User: Which surface does this nanobody cover on its target, a cation transporter from Desulfovibrio?

The target sequence, possibly a single domain of the protein: MEMLSFARYVRSFIPGRVRVRHPALRKPAVASEARMRLEGMRGIQSVEVNTETGSALILYNAKELTQDELIAEGVVWARWLNTKG

The starting nanobody: EVQLVESGGGLVQAGGSLRLSCAASGRTFSIDTMGWFRQAPGKERTFVARIQVGGGNTYYADSVKGRFTISRDNAKNTVYLQMNSLKPEDTAIYYCAAHDRSSSPPGFSYWGQGTQVTVSS

Co-folded model of the target and the binder:
């Protein structure tokens, strides 16, 4: 159930790389906060946000951060982004 | 809450060294990661290094690998950034950051006020 609330925003998801799109990421303040919070977190290697499309590309170390852990965090992030909307 | 206070910034010649400190205080029980970011003039804030509180795992931005070392003193809730072989492009305000595992959304949610590092050629 919670997985589906995140999955609707996922454009691609393979080990080490996830791309998401959410309209709130088109707002520079939202994009900046998301990048600053995620960049450098355990397992996250880079976060690139394109505010023109609302797309974020997240590269991560799949040996440090499992897909299940990333999905669980993504559900919380999706909920937060929905409040920015 | 959690307060982060950076210190150790200053002016240094290229090739020199500085050690930054970040003292965490307050409700630090749930902090699981601490790190350093920097913001050069006219640029966005970017990642430098992080250290996991449990286990001590570290990760570095490519631009600082081999020159910077992050470490932590568990007894003092203090994290350090040893910066060696400094270059003018390392000039920035350096910010300490912390991840509280209960934060929403997840990610670094506590930030210090920053300490200036200036590297002259």
């Amino acid at each position: 159930m919670e997985m589906l609330s995140f999955a609707r925003y996922v454009r691609s998801f393979i080990p080490g790389r996830v791309r998401v799109r959410h309209p709130a990421l088109r707002k520079p303040a939202v994009a900046s906060e998301a990048r600053m919070r995620l960049e450098g977190m355990r397992g996250i290697q880079s976060v690139e946000v394109n505010t023109e499309t609302g797309s974020a590309l997240i590269l991560y170390n799949a040996k440090e951060l499992t897909q299940d852990e990333l999905i669980a965090e993504g559900v919380v992030w999706a909920r937060w982004l929905n409040t920015k909307g | 809450e959690v307060q982060l206070v950076e210190s150790g910034g200053g002016l240094v010649q290229a090739g020199g060294s500085l050690r930054l400190s970040c003292a965490a205080s307050g409700r630090t029980f749930s902090i699981d990661t601490m790190g350093w970011f920097r913001q050069a003039p006219g640029k966005e804030r970017t990642f430098v290094a992080r250290i996991q509180v449990g286990g001590g795992n570290t990760y570095y931005a490519d631009s600082v690998k081999g020159r910077f070392t992050i470490s932590r003193d568990n007894a003092k809730n203090t994290v350090y950034l040893q910066m060696n072989s400094l270059k003018p492009e390392d000039t920035a305000i350096y910010y300490c950051a912390a991840h509280d595992r209960s934060s929403s959304p997840p990610g670094f949610s506590y930030w210090g006020q920053g300490t200036q590092v200036t590297v002259s050629s």

Expert: It covers the end of a target helix and the loop after it, from Arg35 to about Gln45, along with a helical patch bearing Val76, Trp77 and Trp80. The binder's CDR3 lies against that patch and target Arg37, CDR2 meets the loop, and the framework touches target Arg35, Met36, Glu39 and Gly40. Numbering is sequential along each chain and follows no antibody scheme. Every structure and effect on binding here is computed rather than measured.

User: What does Pro106Ser in CDR3 do?

Expert: Predicted binding is weaker. The binder's Pro106 rests against target Glu73, Val76 and Trp77, and its backbone hydrogen-bonds to Trp77. The variant has no reliable modelled structure, but a small, polar serine probably covers this largely nonpolar patch less well and leaves the loop more flexible. Proline stays.

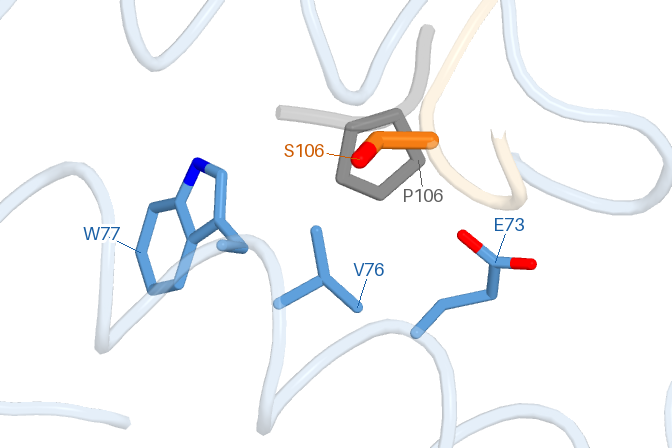
Pro106Ser, with the old side chain in gray, the new one in orange and target Glu73, Val76 and Trp77 in blue. The close-ups each come from a single predicted structure, whose polar contacts are dashed; the text goes by what most predictions agree on, which may be fewer bonds.

User: And Ser109Lys, further along CDR3?

Expert: This is expected to be a weaker binder, so the starting design stands. The binder's Ser109 only grazes target Arg37. Lysine's placement is uncertain, though a positive charge near that arginine could be repelled.

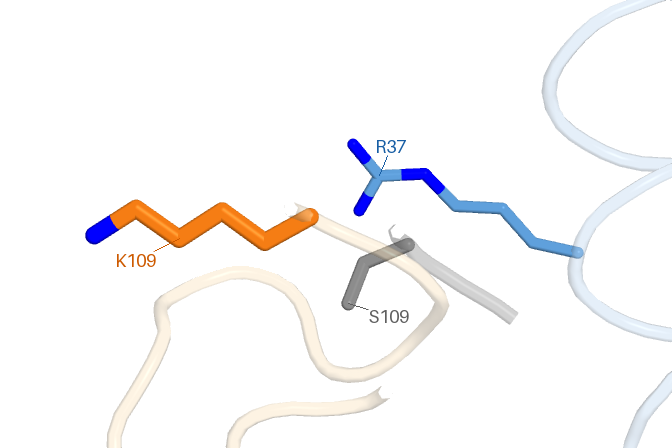
Ser109Lys beside target Arg37.

User: How does Gln52Ser+His99Asp+Pro105Ser fare?

Expert: Predicted affinity is about the same, and the set is not kept. In the starting binder, Gln52 of CDR2 lies against target Arg42, while in CDR3 His99 meets target Met41 and Pro105 meets target Arg37, Trp77 and Trp80. The variant cannot be placed with confidence, so contacts do not explain why so little changes.

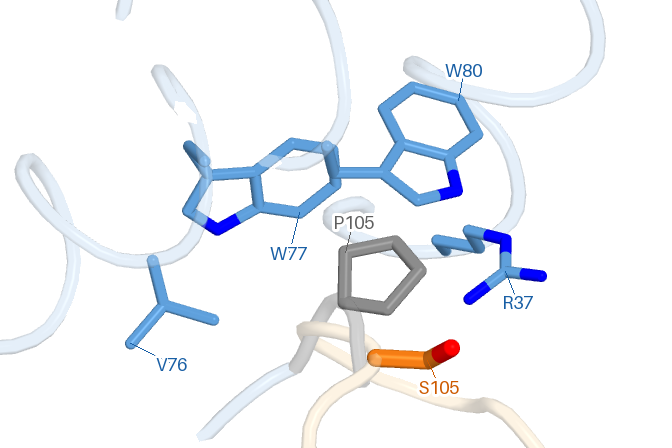
Pro105Ser with target Arg37, Val76, Trp77 and Trp80.

User: What about Pro105Arg alone?

Expert: Predicted binding is stronger, making this the best design so far. Arginine gives up proline's packing and its backbone hydrogen bond to target Arg37, and merely brushes target Val76.

Elsewhere, binder Pro106 gains contact with target Trp80, binder Phe37 moves from target Glu39 to Met36, and binder Arg50 stops packing against target Met41. Binder Glu44 trades its salt bridge with target Arg35 for a hydrogen bond to Ser32. The gain may come from this resettling, since the arginine's own contacts do not account for it.

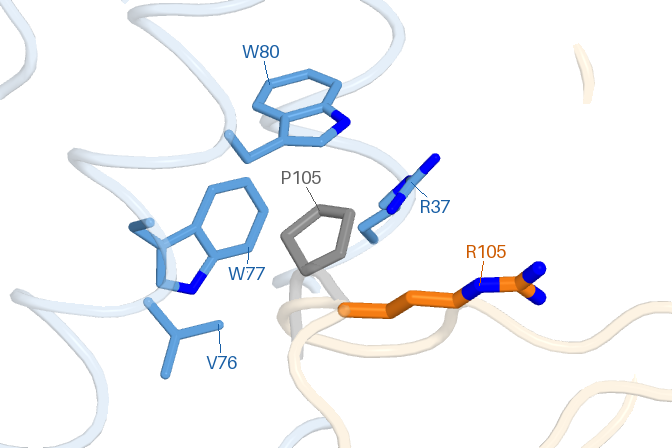
Pro105Arg with target Arg37, Val76, Trp77 and Trp80.

User: With Arg105 in place, what does Ser103Ile+Phe108Ser+Ser109Asp do?

Expert: Predicted affinity is much lower, and all three CDR3 substitutions are dropped. The binder's Phe108 lies across target Arg37, Gly40 and Met41 and shares a backbone-to-backbone hydrogen bond with Arg37. Its Ser103 and Ser109 only skim target Val76 and Arg37, respectively. Losing the ring is a plausible cause, but there is no trustworthy model of the variant, and this step cannot separate the three.

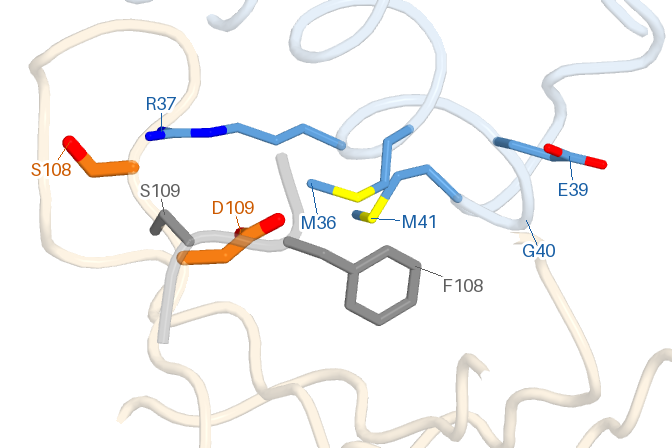
Phe108Ser+Ser109Asp laid onto the earlier design's pose, near target Arg37, Gly40 and Met41.

User: What happens with Gly107Leu?

Expert: It is expected to be a far weaker binder, so glycine remains. The backbone of this CDR3 glycine hydrogen-bonds to target Glu73. No dependable structure emerges with leucine, which may be too bulky for the space or unable to adopt a backbone shape that glycine allows.

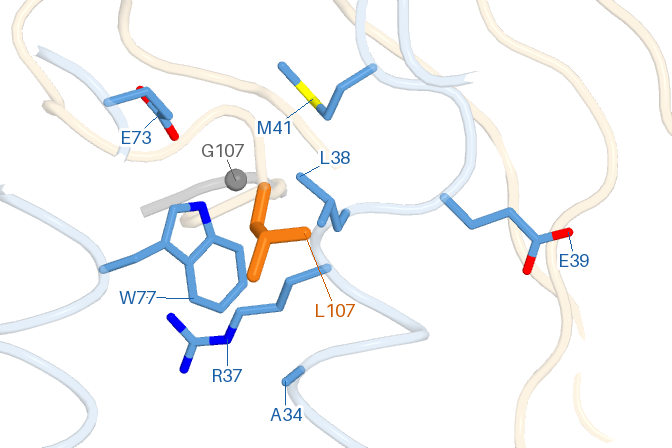
Gly107Leu overlaid on the earlier pose, among target residues including Arg37, Met41, Glu73 and Trp77.

User: And Arg50Glu in CDR2?

Expert: Predicted binding is far weaker, and arginine is retained. In the best design so far, binder Arg50 lies against target Gly40 and hydrogen-bonds to its backbone. Arginine can donate hydrogen bonds to a loop's exposed carbonyl oxygens, whereas the shorter, negative glutamate cannot. That is the likely problem, although the variant's contacts are unresolved.

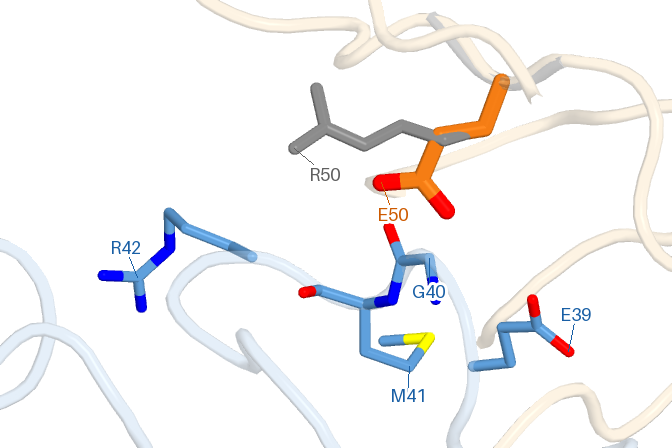
Arg50Glu overlaid on the earlier pose, with target Glu39, Gly40, Met41 and Arg42.

User: What comes of Thr33Leu+Gln52Ser+Arg105Thr?

Expert: Predicted affinity is essentially unchanged, so none is carried forward. In CDR1, Leu33 packs against target Met41, which threonine hardly reaches, and binder Glu44 regains its salt bridge with target Arg35. However, binder Ser52 loses glutamine's contact with target Arg42, and Thr105 makes only glancing contact with target Arg37 and Val76. Gains and losses may cancel.

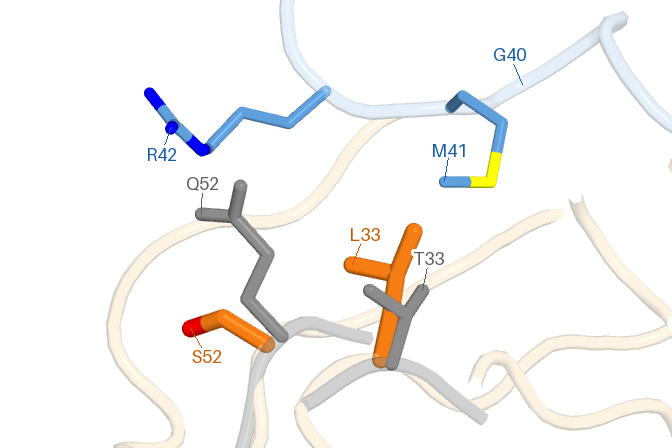
Thr33Leu+Gln52Ser with target Gly40, Met41 and Arg42.

User: How about Pro106Ile?

Expert: This is expected to be a much weaker binder, and it is set aside. Binder Pro106 now nestles against target Val76, Trp77 and Trp80, while the isoleucine variant has no convincing placement. Since both a polar and a nonpolar replacement lower predicted affinity, proline's compact ring and constrained backbone probably matter beyond simple hydrophobicity.

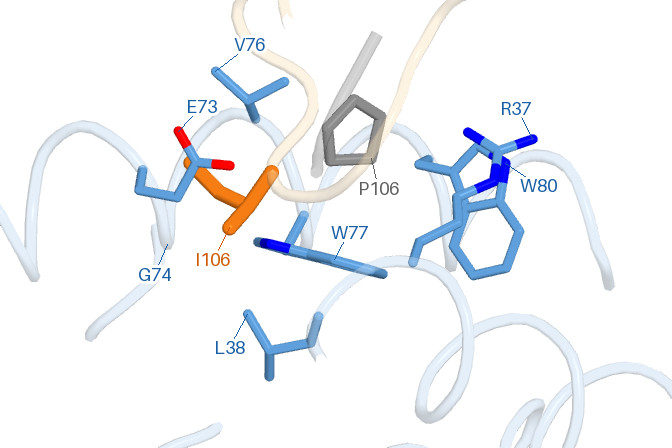
Pro106Ile superimposed on the earlier pose, near target Val76, Trp77 and Trp80.

User: What does His99Arg+Ser103Pro+Phe108Thr give?

Expert: Much lower predicted affinity, so the set is discarded. It replaces two binder residues that touch target Met41, His99 and Phe108, and puts proline where serine lightly meets target Val76. The new contacts are uncertain. Lost nonpolar packing, an added charge or a distorted CDR3 could each contribute.

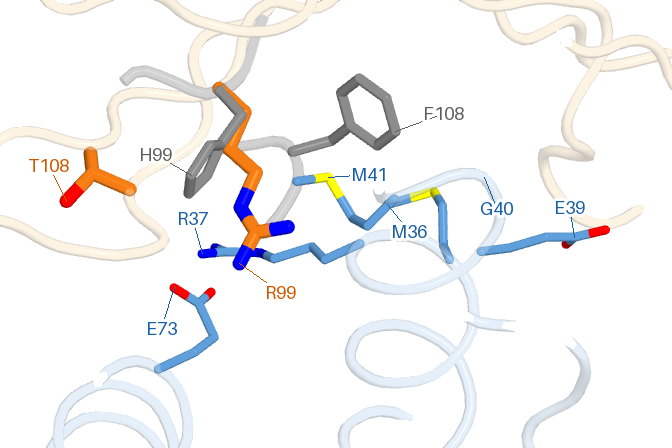
His99Arg+Phe108Thr laid onto the earlier pose, with target Arg37, Gly40, Met41 and Glu73.

User: And Phe108Glu by itself?

Expert: Predicted binding is far weaker, and this time binder position 108 alone is responsible. The model does not settle on a structure, but a carboxylate is presumably a poor substitute for a ring covering target Gly40, Met41 and Arg37. Any attraction to that arginine appears not to compensate, and the substitution is not kept.

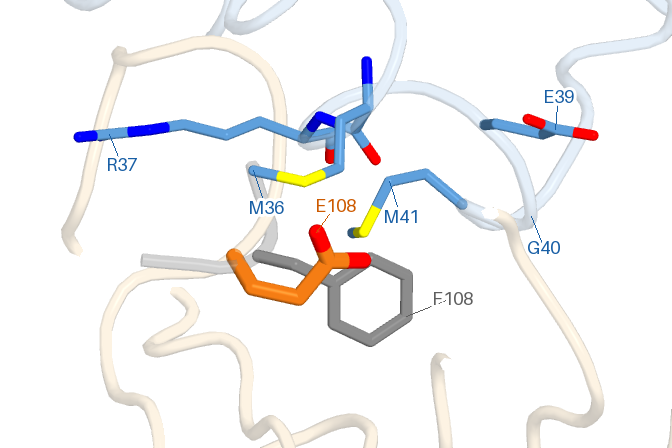
Phe108Glu overlaid on the earlier pose, near target Arg37, Gly40 and Met41.

User: What about Phe108Gly?

Expert: Predicted affinity is again much lower, leaving the best design so far unchanged. Glycine could in principle keep the backbone hydrogen bond to target Arg37, but it has no side chain to pack. Although its placement is unreliable, the result suggests that this position needs nonpolar bulk.

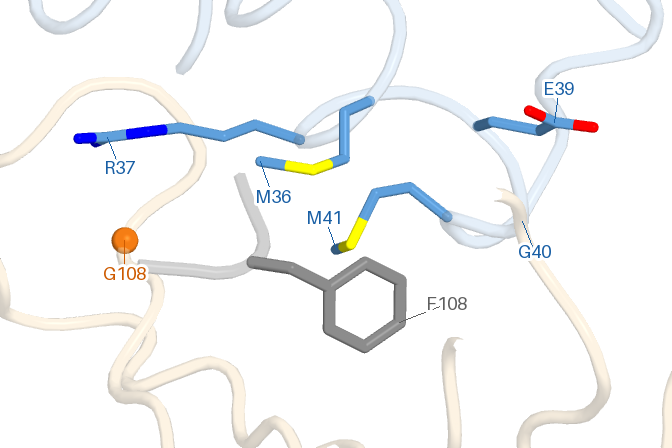
Phe108Gly superimposed on the earlier pose, near target Arg37, Gly40 and Met41.

User: How does Thr33Ile+Tyr59Phe+Phe108Ile turn out?

Expert: It is expected to be a stronger binder, and all three join Arg105 in the best design so far. Binder Ile33 packs against target Met41 and Arg42, where threonine only skims Met41. In CDR2, Phe59 rests on target Gln45, whereas the preceding design's tyrosine just grazes target Gly40. Binder Ile108 gives up target Met41 but keeps the packing on Arg37 and Gly40 and the backbone pairing with Arg37, adding another hydrogen bond from its backbone to that residue.

Elsewhere, binder Phe37 reaches target Gly40, and binder Glu44 recovers its salt bridge with target Arg35. Binder Arg50 shifts from target Gly40 to the backbone of Glu39, and binder Gly107 loses its bond to target Glu73. Isoleucine plausibly supplies the nonpolar bulk that serine, threonine, glutamate and glycine lack at 108, but no single substitution can take the credit.

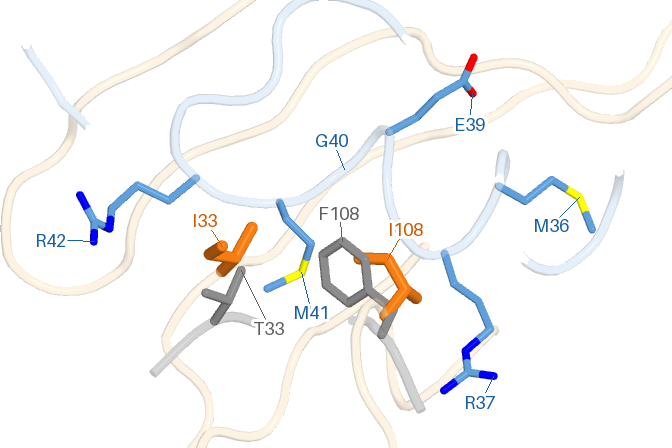
Thr33Ile+Phe108Ile with target Arg37, Gly40, Met41 and Arg42.

User: What does Arg105Glu do to that design?

Expert: Predicted affinity is higher, and the substitution is kept. By this step, binder Arg105 forms a salt bridge with target Glu33 but also presses against the like-charged target Arg37. Glutamate instead makes a salt bridge with Arg37 and packs against target Trp80. Turning repulsion into attraction probably outweighs the lost pairing.

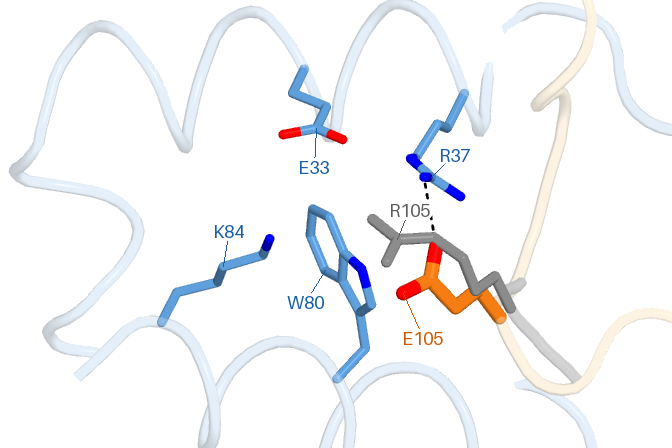
Arg105Glu with target Glu33, Arg37, Trp80 and Lys84.

User: And Arg50Lys?

Expert: Predicted binding is weaker, so arginine stays. Lysine keeps the hydrogen bonds to the backbone of target Glu39, Met41 and Ile44 and, like arginine in this design, touches Gly40, but it loses the packing on Met41. Binder Ile33 and His99 also lose that methionine, and binder Phe47 loses target Gly40. Positive charge alone seems insufficient, and arginine's broad, flat end may help seat the loop against its neighbours.

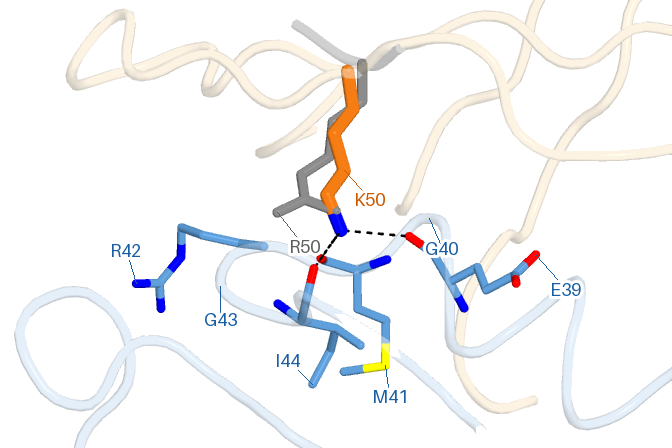
Arg50Lys with the target stretch from Glu39 to Ile44.

User: What about Asn57Asp in CDR2?

Expert: Predicted affinity hardly moves, and asparagine is retained. Binder Asn57 scarcely reaches target Glu64. Aspartate puts a like charge near that glutamate, perhaps at little cost because water can screen charges at the edge of an interface.

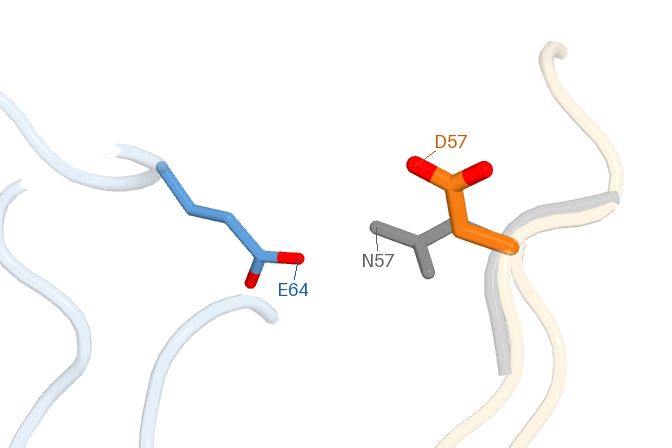
Asn57Asp beside target Glu64.

User: Which design is best overall, and what does this target want from a binder?

Expert: The best carries Thr33Ile+Tyr59Phe+Pro105Glu+Phe108Ile relative to the start. Its predicted binding is far stronger, and its interface is modelled with confidence.

Its sequence: EVQLVESGGGLVQAGGSLRLSCAASGRTFSIDIMGWFRQAPGKERTFVARIQVGGGNTFYADSVKGRFTISRDNAKNTVYLQMNSLKPEDTAIYYCAAHDRSSSEPGISYWGQGTQVTVSS

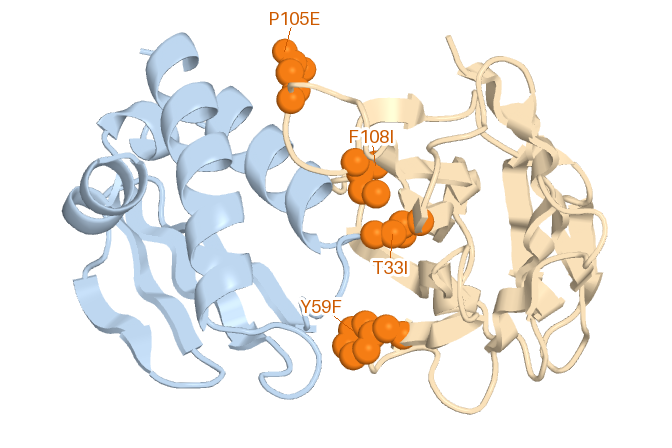
The whole final complex, with the target in pale blue, the binder in pale orange and the side chains that differ from the start as orange spheres.

The predictions favor a CDR3 fitted around target Arg37 and the neighbouring tryptophans. That means glutamate at 105 to pair with the arginine, proline at 106 against target Val76, Trp77 and Trp80, glycine at 107, and a substantial nonpolar side chain such as isoleucine at 108.

Along the target loop, they favor arginine at binder position 50, bonding to the backbone and packing on target Gly40 and Met41. Nonpolar Ile33 and Phe59 suit the binder too, though their benefit is seen only together with Ile108. The framework completes the interface, with Phe37, Phe47 and Trp111 covering target Met36, Glu39 and Gly40, and Glu44 pairing with target Arg35, although no step tests these positions.

The predictions argue against replacing the binder's Pro106, adding bulk at 107, putting small or polar residues at 108 or lysine at 109, and exchanging Arg50, even for lysine.